# Reading a nanobody interface, one side chain at a time

We start with a nanobody of 124 residues, set against a DUF1491 family protein from Hyphomicrobiales.

Target sequence: MRLKSAIFVSALLRRAQVEGAYGVVVRRGSEEAGAIFVKASRLDGTAALYGPAPQSAFDEGAPGDRLFSVLVEPGRPEADADARIARELKFDPDIFVVEIEDRDGRHFLDLAKE

Starting nanobody: QVQLQESGGGLVQAGDSLRLSCAASGRTLRIKNMGWFRQAPGKEREFVAGIQLLLDDTHYADFVKGRFTISRDNVKNTVYLQMNSLKPEDTAVYYCAASRLLDDTIKLRDVAYWGQGTQVTVSS

The two are predicted to dock like this:
């Protein structure tokens, strides 16, 4: 059984806070199943973007876990992550967008291996 | 640590136009929405217009549609409210507002930063 999106997001923000990073929900999506996108900002003008991993990655990952893939690589200009978020919002207005600010670029997600 | 500075208010006659400006300074990277509220004496502060900075989507209160236009200058972190066909009922203090949310509009409860306000007075 998979956590509701709103609960996953709350836990993510708590984890970030415990680790000394700053996290905030900047777009609240569908509480049950909204896709989750996480922008990890380094506060130096760069950011990465993470989104739901492809279905094929779940066949290789732990059952029931939420895995993420890199949509915008770390070190890219923040505008690249913002542009990708804009496209995702136009496609699906029910997504969550979470921002995590951390000088080391930490995101606290489980990433798909591919 | 965001500062919002309004300008462009003043005294005009009914039918005139005014252009309000709001310049944002400080740590503006987290501002996702900017817009305008207004407050007439003895009334509640009410939404006028907003622009979502990621998509440039605009939203207007019903009472101002067709008369006011919100826009922004991408380079200067500045938003503008062009107010045409002004009426005495538009007399109010106009406040710049900024939100950290990517919502389609700005709700009063979600405003993170306010300007100090600029007076617009429309005489008949």

Numbering runs sequentially along each chain, with no antibody scheme. Every structure we look at is computed, and every effect on binding is judged from those models rather than measured.

All three binding loops take part. In CDR1, the binder's Arg30 and Lys32 form salt bridges with target Glu101 and Glu99, though Lys32 also lies near the like charge of target Lys39. In CDR2, Leu54 and Leu55 rest on a target helix spanning Asp82 to Lys90. In CDR3, Arg100 hydrogen bonds to target Tyr22, Leu101 and Leu102 lie along the target strand at Val26, and Asp104 pairs with target Arg27.

Each design mutates the best nanobody so far, which we call the parent, and is compared with it.

## 1. Leu102 to Met

The binder's Leu102, in CDR3, makes backbone hydrogen bonds with target Val26 and Arg27 and packs against both, as well as Val97. Methionine here has no predicted effect on binding, so the parent stays. It keeps those contacts and adds target Ile85, suggesting that a similar nonpolar side chain can do the same job.

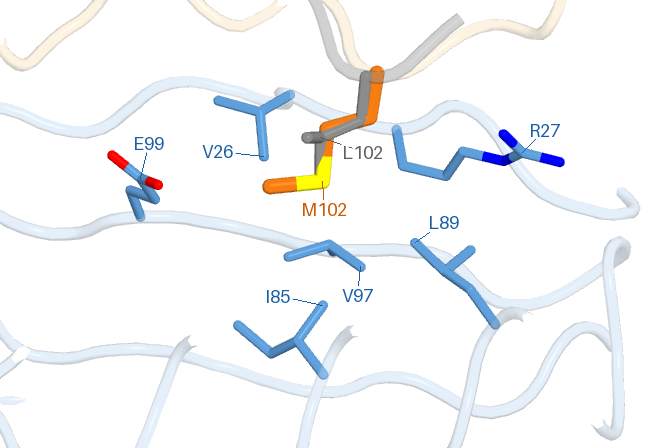
Leu102 to Met near target Val26, Arg27, Ile85 and Val97, with the old side chain gray, the new one orange and target residues blue. These views use one predicted model apiece and draw its polar contacts as dashes; some don't hold up in repeat predictions, and the text doesn't count them.

## 2. Leu29 to Gly

In CDR1, the binder's Leu29 only grazes target Glu78. With glycine, the predicted hold on the target is tighter, and this becomes the parent. Glycine also just brushes Glu78, while binder Leu54 loses target Asp82. The contacts do not explain the gain, though glycine may let the loop settle more easily.

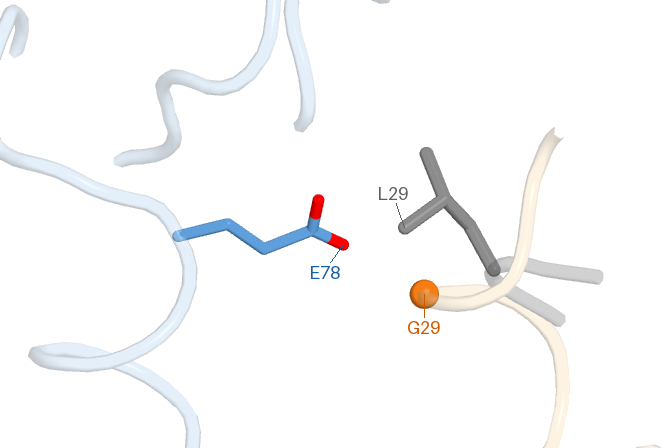
Leu29 to Gly beside target Glu78.

## 3. Arg27 to Tyr

The binder's own Arg27, also in CDR1, makes scant contact with target Leu43. The verdict on tyrosine is improved predicted binding, and we carry it forward. Tyr27 packs against Leu43 and hydrogen bonds to target Ser41 and Glu78. A ring tipped with a hydroxyl seems to suit this mixed patch, even though binder Arg100 loses its bond to target Tyr22.

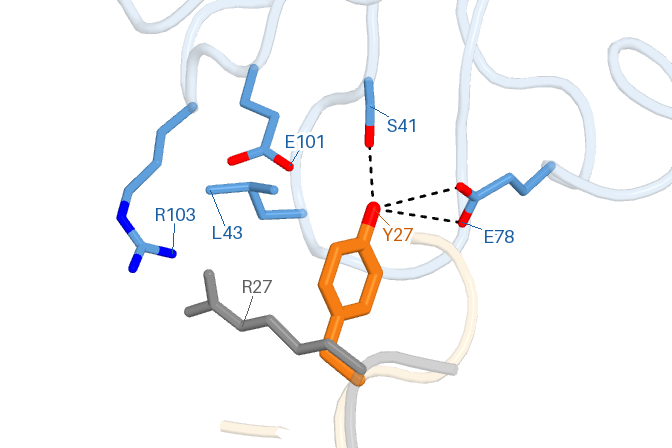
Binder Arg27 to Tyr near target Ser41, Leu43 and Glu78.

## 4. Gly29 to His and Leu101 to Trp

The binder's Gly29 skims target Lys39, Glu78 and Glu99, while Leu101 packs on target Val26. Together, histidine and tryptophan bring a large predicted impairment, and we keep the parent. Trp101 spreads across the target from Val25 to Arg28, but His29 makes only light contacts and binder Tyr27 loses its hydrogen bonds and packing. The added bulk may displace CDR1, although we cannot say which mutation is responsible.

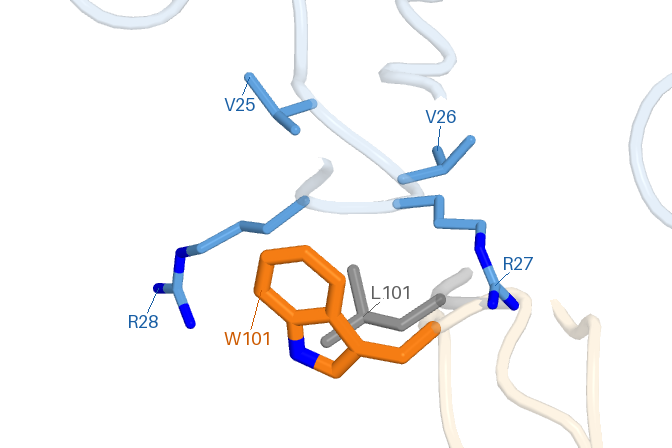
Leu101 to Trp beside target Val25, Val26, Arg27 and Arg28.

## 5. Lys32 to Asp and Asp104 to Ser

The binder's Lys32 pairs with target Glu99 close to Lys39, and Asp104 now barely reaches target Arg27. The model finds the two mutations strongly unfavorable, so neither is kept. It cannot place the nanobody with confidence, which leaves no contacts to read. Repulsion between Asp32 and target Glu99 is plausible, but Ser104 could contribute too.

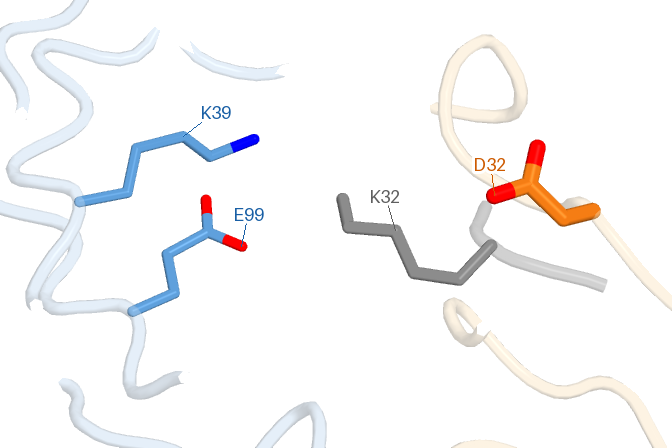
Lys32 to Asp with target Lys39 and Glu99.

## 6. Leu54 to His

In CDR2, the binder's Leu54 rests on Ile85 of the target helix. Changing it to histidine makes the predicted hold much looser, and the parent stands. His54 packs against target Asp82 instead. A polar ring is probably a poor substitute for leucine on that greasy isoleucine.

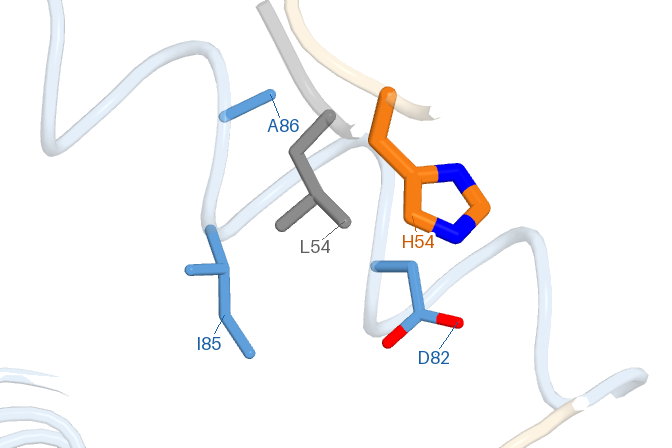
Leu54 to His near target Asp82, Ile85 and Ala86.

## 7. Leu101 to Ser

We return to the binder's Leu101, which lies against target Val26. The verdict on serine is reduced predicted binding, so leucine stays. Ser101 hardly touches the valine. Being short and polar, it likely leaves this hydrophobic spot poorly covered.

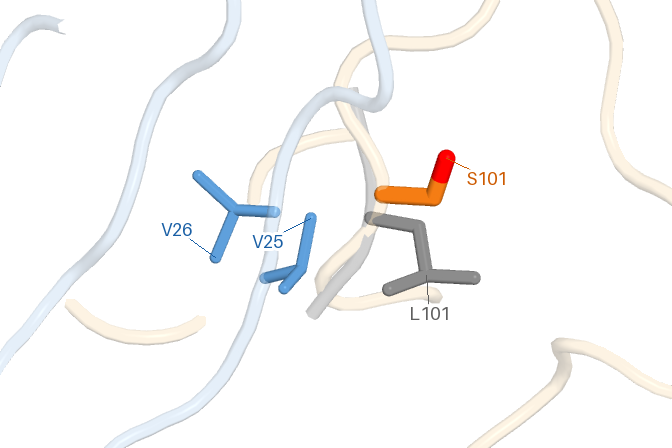
Leu101 to Ser beside target Val25 and Val26.

## 8. Arg30 to Pro

The binder's Arg30, in CDR1, forms a salt bridge with target Glu101. Proline is a probable wash in the model, and the parent is unchanged. Pro30 only grazes the glutamate; elsewhere, binder Lys32 gains target Val26 and binder Leu102 loses target Val97. So the bridge appears dispensable here, perhaps because proline compensates by stiffening the loop.

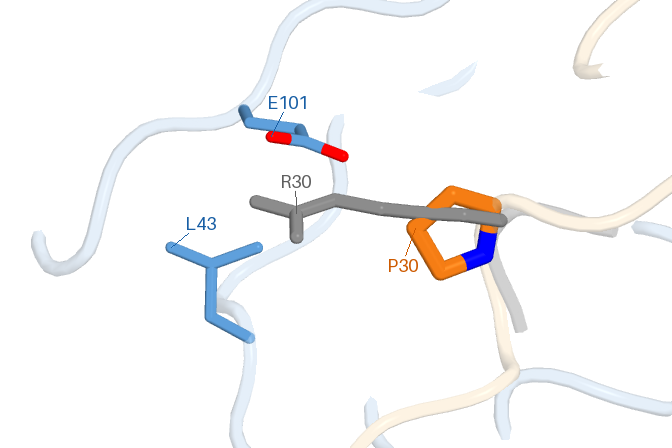
Arg30 to Pro near target Leu43 and Glu101.

## 9. Leu101 to Met

Now methionine replaces the binder's Leu101, the residue packed on target Val26. The prediction shows essentially no effect, and we stay with leucine. Met101 touches target Val25 and Val26 only lightly, while binder Leu54 gains target Asp82 and binder Leu102 gains target Leu89. Serine's contact was light too, so methionine's nonpolar character may be what separates them.

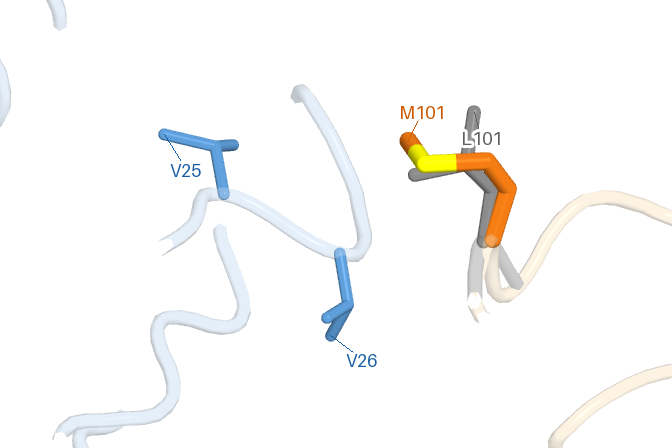
Leu101 to Met beside target Val25 and Val26.

## 10. Leu102 to Gln

The binder's Leu102 combines its backbone bonds with packing on target Val26, Arg27 and Val97. With glutamine, the modelled hold is far looser, and the mutation is dropped. The backbone bonds and Val26 contact survive, but packing on Arg27 and Val97 goes, and binder Leu54 leaves target Ile85. Since methionine was tolerated, the likely trouble is a polar amide in hydrophobic surroundings.

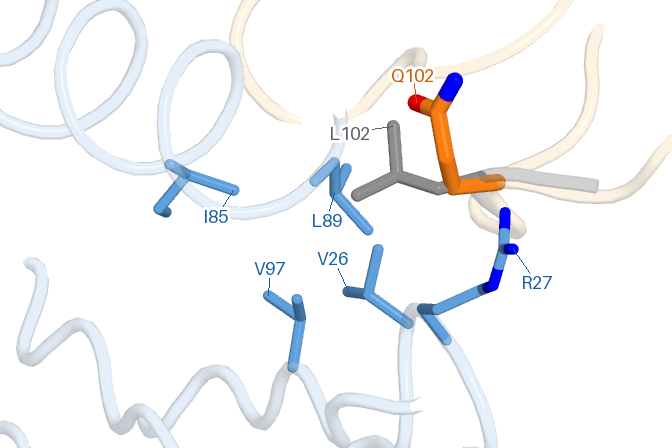
Leu102 to Gln among target Val26, Arg27, Ile85, Leu89 and Val97.

## 11. Leu55 to Lys

In CDR2, the binder's Leu55 packs on target Ala86 and Lys90. Lysine is predicted to reduce binding, so we keep the parent. Lys55 finds no lasting contact. Leucine can lie along the hydrocarbon stem of Lys90, whereas another lysine is probably repelled by its charged tip.

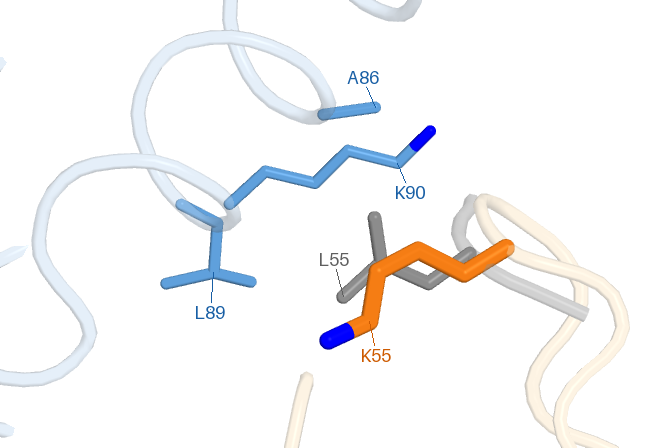
Leu55 to Lys near target Ala86, Leu89 and Lys90.

## 12. Arg30 to Gln

Here the binder's Arg30, partner of target Glu101, becomes glutamine. The computed result is a probable impairment, and arginine stays. Gln30 merely brushes target Glu78 and Glu101. Losing the salt bridge cannot be the whole story, because proline lost it without penalty; glutamine may simply offer nothing in return.

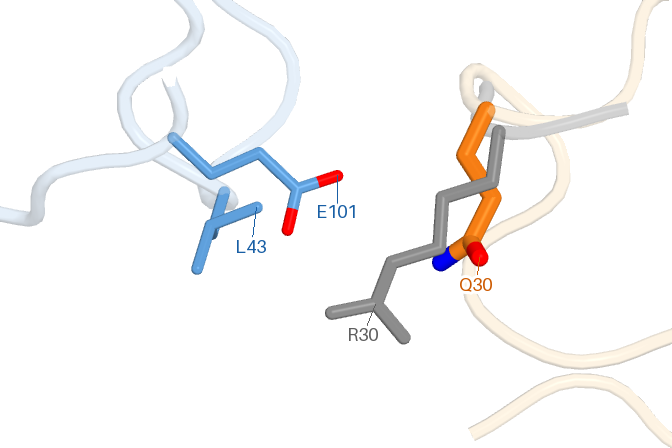
Arg30 to Gln near target Leu43 and Glu101.

## 13. Lys32 to Tyr and Leu101 to Phe

The binder's Lys32 sits by target Glu99 and Lys39, and Leu101 covers target Val26. This aromatic pair is predicted to be favorable, and it becomes the parent. Both rings pack on Val26, and Tyr32 hydrogen bonds to Lys39. Binder Leu102 shifts its packing from target Val26 and Val97 to Leu89. Replacing a like-charge encounter with a hydrogen bond may outweigh the lost Glu99 salt bridge, but the credit belongs to the pair.

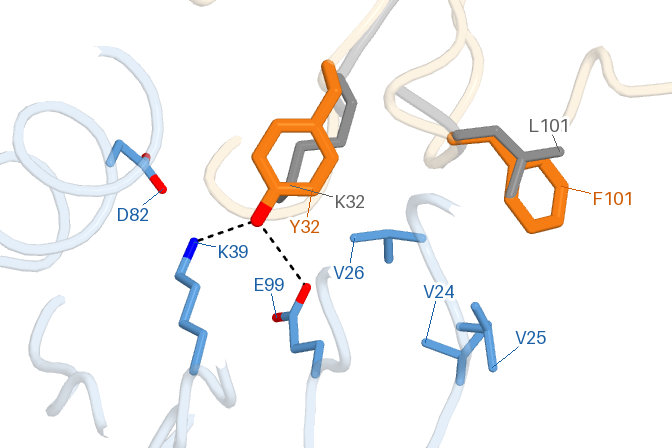
Lys32 to Tyr and Leu101 to Phe around target Val26, Lys39 and Glu99.

## 14. Tyr27 to Leu and Arg100 to Lys

The binder's Tyr27 engages target Ser41, Leu43 and Glu78, while Arg100 now forms a salt bridge with target Glu101. With leucine and lysine, the predicted hold is looser, and we keep neither. Leu27 has no stable contact, and Lys100 gives up the bridge, only skimming target Tyr22 and Val26. Either loss could account for the result.

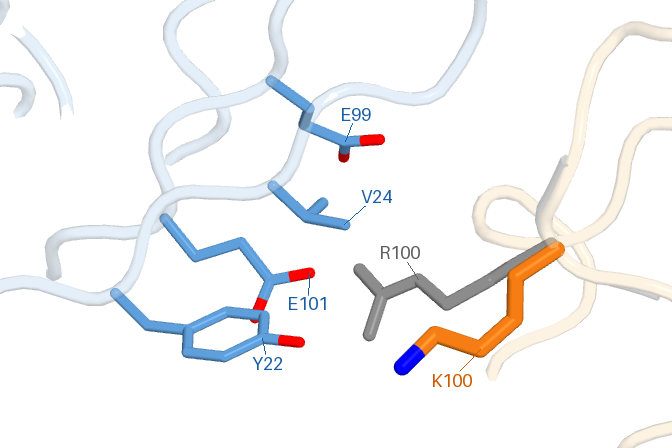
Arg100 to Lys near target Tyr22, Val24, Glu99 and Glu101.

## 15. Tyr32 to Trp

The binder's Tyr32 packs on target Val26 and hydrogen bonds to target Lys39. The verdict on tryptophan is sharply reduced predicted binding, so tyrosine remains. Trp32 loses both contacts and lies against target Asp82. Being aromatic seems insufficient: the larger ring may not fit, and it has no hydroxyl to offer the lysine.

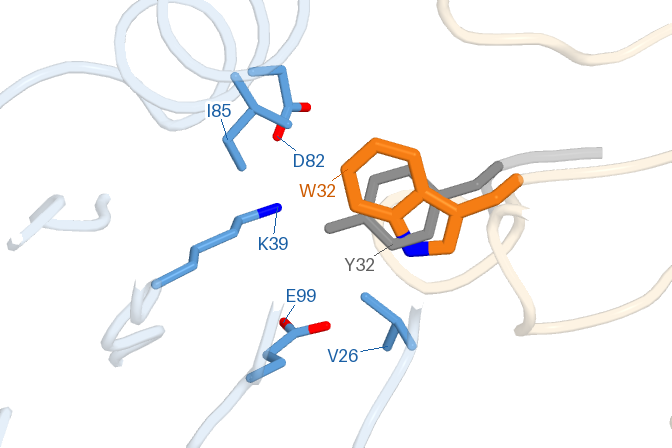
Tyr32 to Trp near target Val26, Lys39 and Asp82.

## 16. Leu55 to Val

In this parent, the binder's Leu55 spans target Ala86, Leu89 and Lys90. Valine is a probable impairment in the model and is set aside. It keeps Ala86 and Lys90 but misses Leu89, although binder Leu102 regains target Val26 and Val97. Reach seems to matter here, along with hydrophobicity.

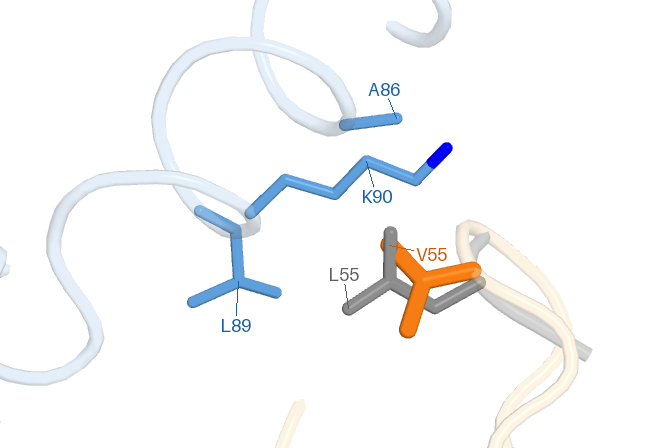
Leu55 to Val beside target Ala86, Leu89 and Lys90.

## 17. Leu55 to Val and Asp103 to Leu

The same mutation of the binder's helix-facing Leu55 now accompanies one at Asp103, which grazes target Val26 and Arg27. The combination is computed to be unfavorable, and the parent stands. Val55 again misses target Leu89, and Leu103 scarcely touches Arg27. Valine alone was also a setback, so Leu103 offers no evident rescue.

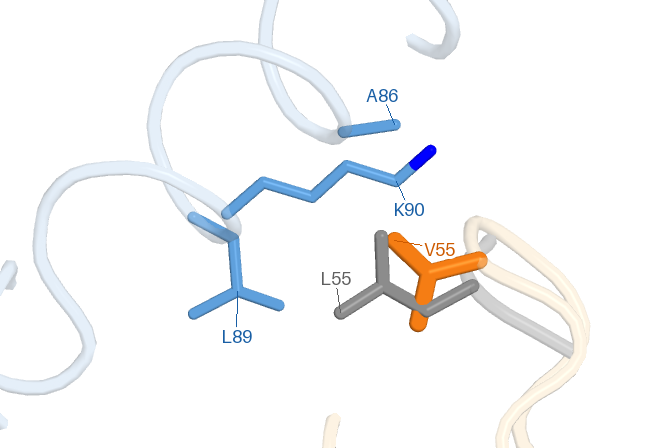
Leu55 to Val with target Ala86, Leu89 and Lys90.

## 18. Leu102 to Met

The binder's Leu102 retains its backbone bonds and now packs on target Arg27 and Leu89. With methionine, the predicted hold is neither tighter nor looser, so leucine stays. Met102 keeps the bonds and packs on target Val26, Arg27, Ile85 and Val97, but binder Tyr32 loses Val26 and binder Leu54 loses Ile85. The packing appears to be redistributed with no net gain.

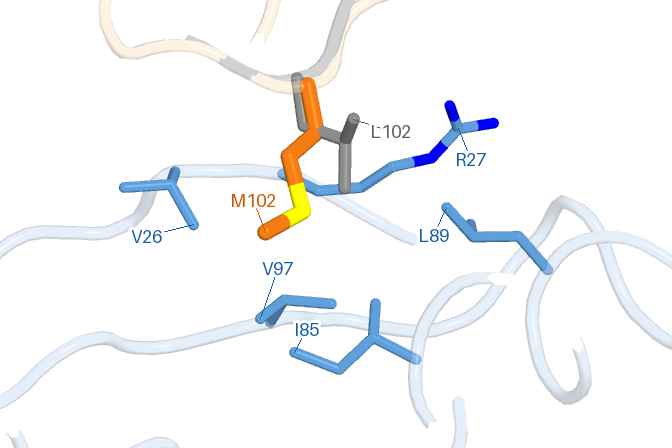
Leu102 to Met among target Val26, Arg27, Ile85, Leu89 and Val97.

## What the target wants

The best nanobody is design 13, which carries Arg27 to Tyr, Leu29 to Gly, Lys32 to Tyr and Leu101 to Phe. It is predicted to bind far better than the start, with a confidently modelled interface.

Final sequence: QVQLQESGGGLVQAGDSLRLSCAASGYTGRIYNMGWFRQAPGKEREFVAGIQLLLDDTHYADFVKGRFTISRDNVKNTVYLQMNSLKPEDTAVYYCAASRFLDDTIKLRDVAYWGQGTQVTVSS

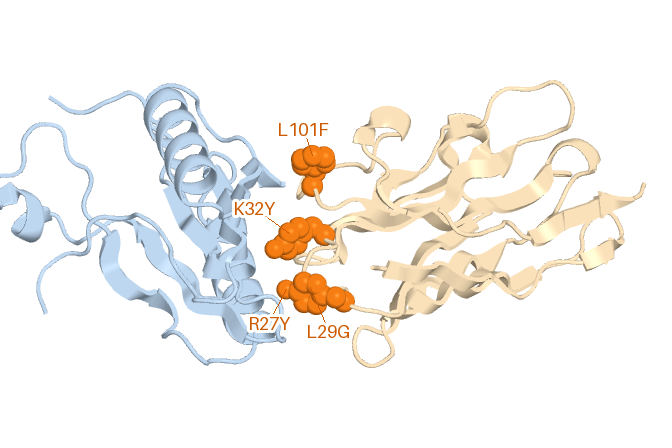
The whole final complex, with the target pale blue, the binder pale orange and side chains that differ from the start as orange spheres.

The predictions favor a hydrophobic center. Binder position 102 pairs its backbone with the target strand and takes leucine or methionine. Position 101 covers target Val26 with leucine, methionine or, alongside Tyr32, phenylalanine. Against the target helix, leucines at binder positions 54 and 55 fare best among the residues tried.

Around that center, they favor tyrosines that both pack and hydrogen bond: binder Tyr27 at target Ser41, Leu43 and Glu78, and Tyr32 at target Val26 and Lys39. Glycine suits binder position 29, where its backbone ends up bonding to Lys39. Binder Arg30 and Arg100 meet target Glu101, and Asp104 meets target Arg27, though proline's tolerance at 30 shows that not every salt bridge is needed.

What the models argue against is polar or charged replacements at binder positions 54, 55, 101 and 102, a shortened side chain at 55, glutamine at 30 and tryptophan at 32.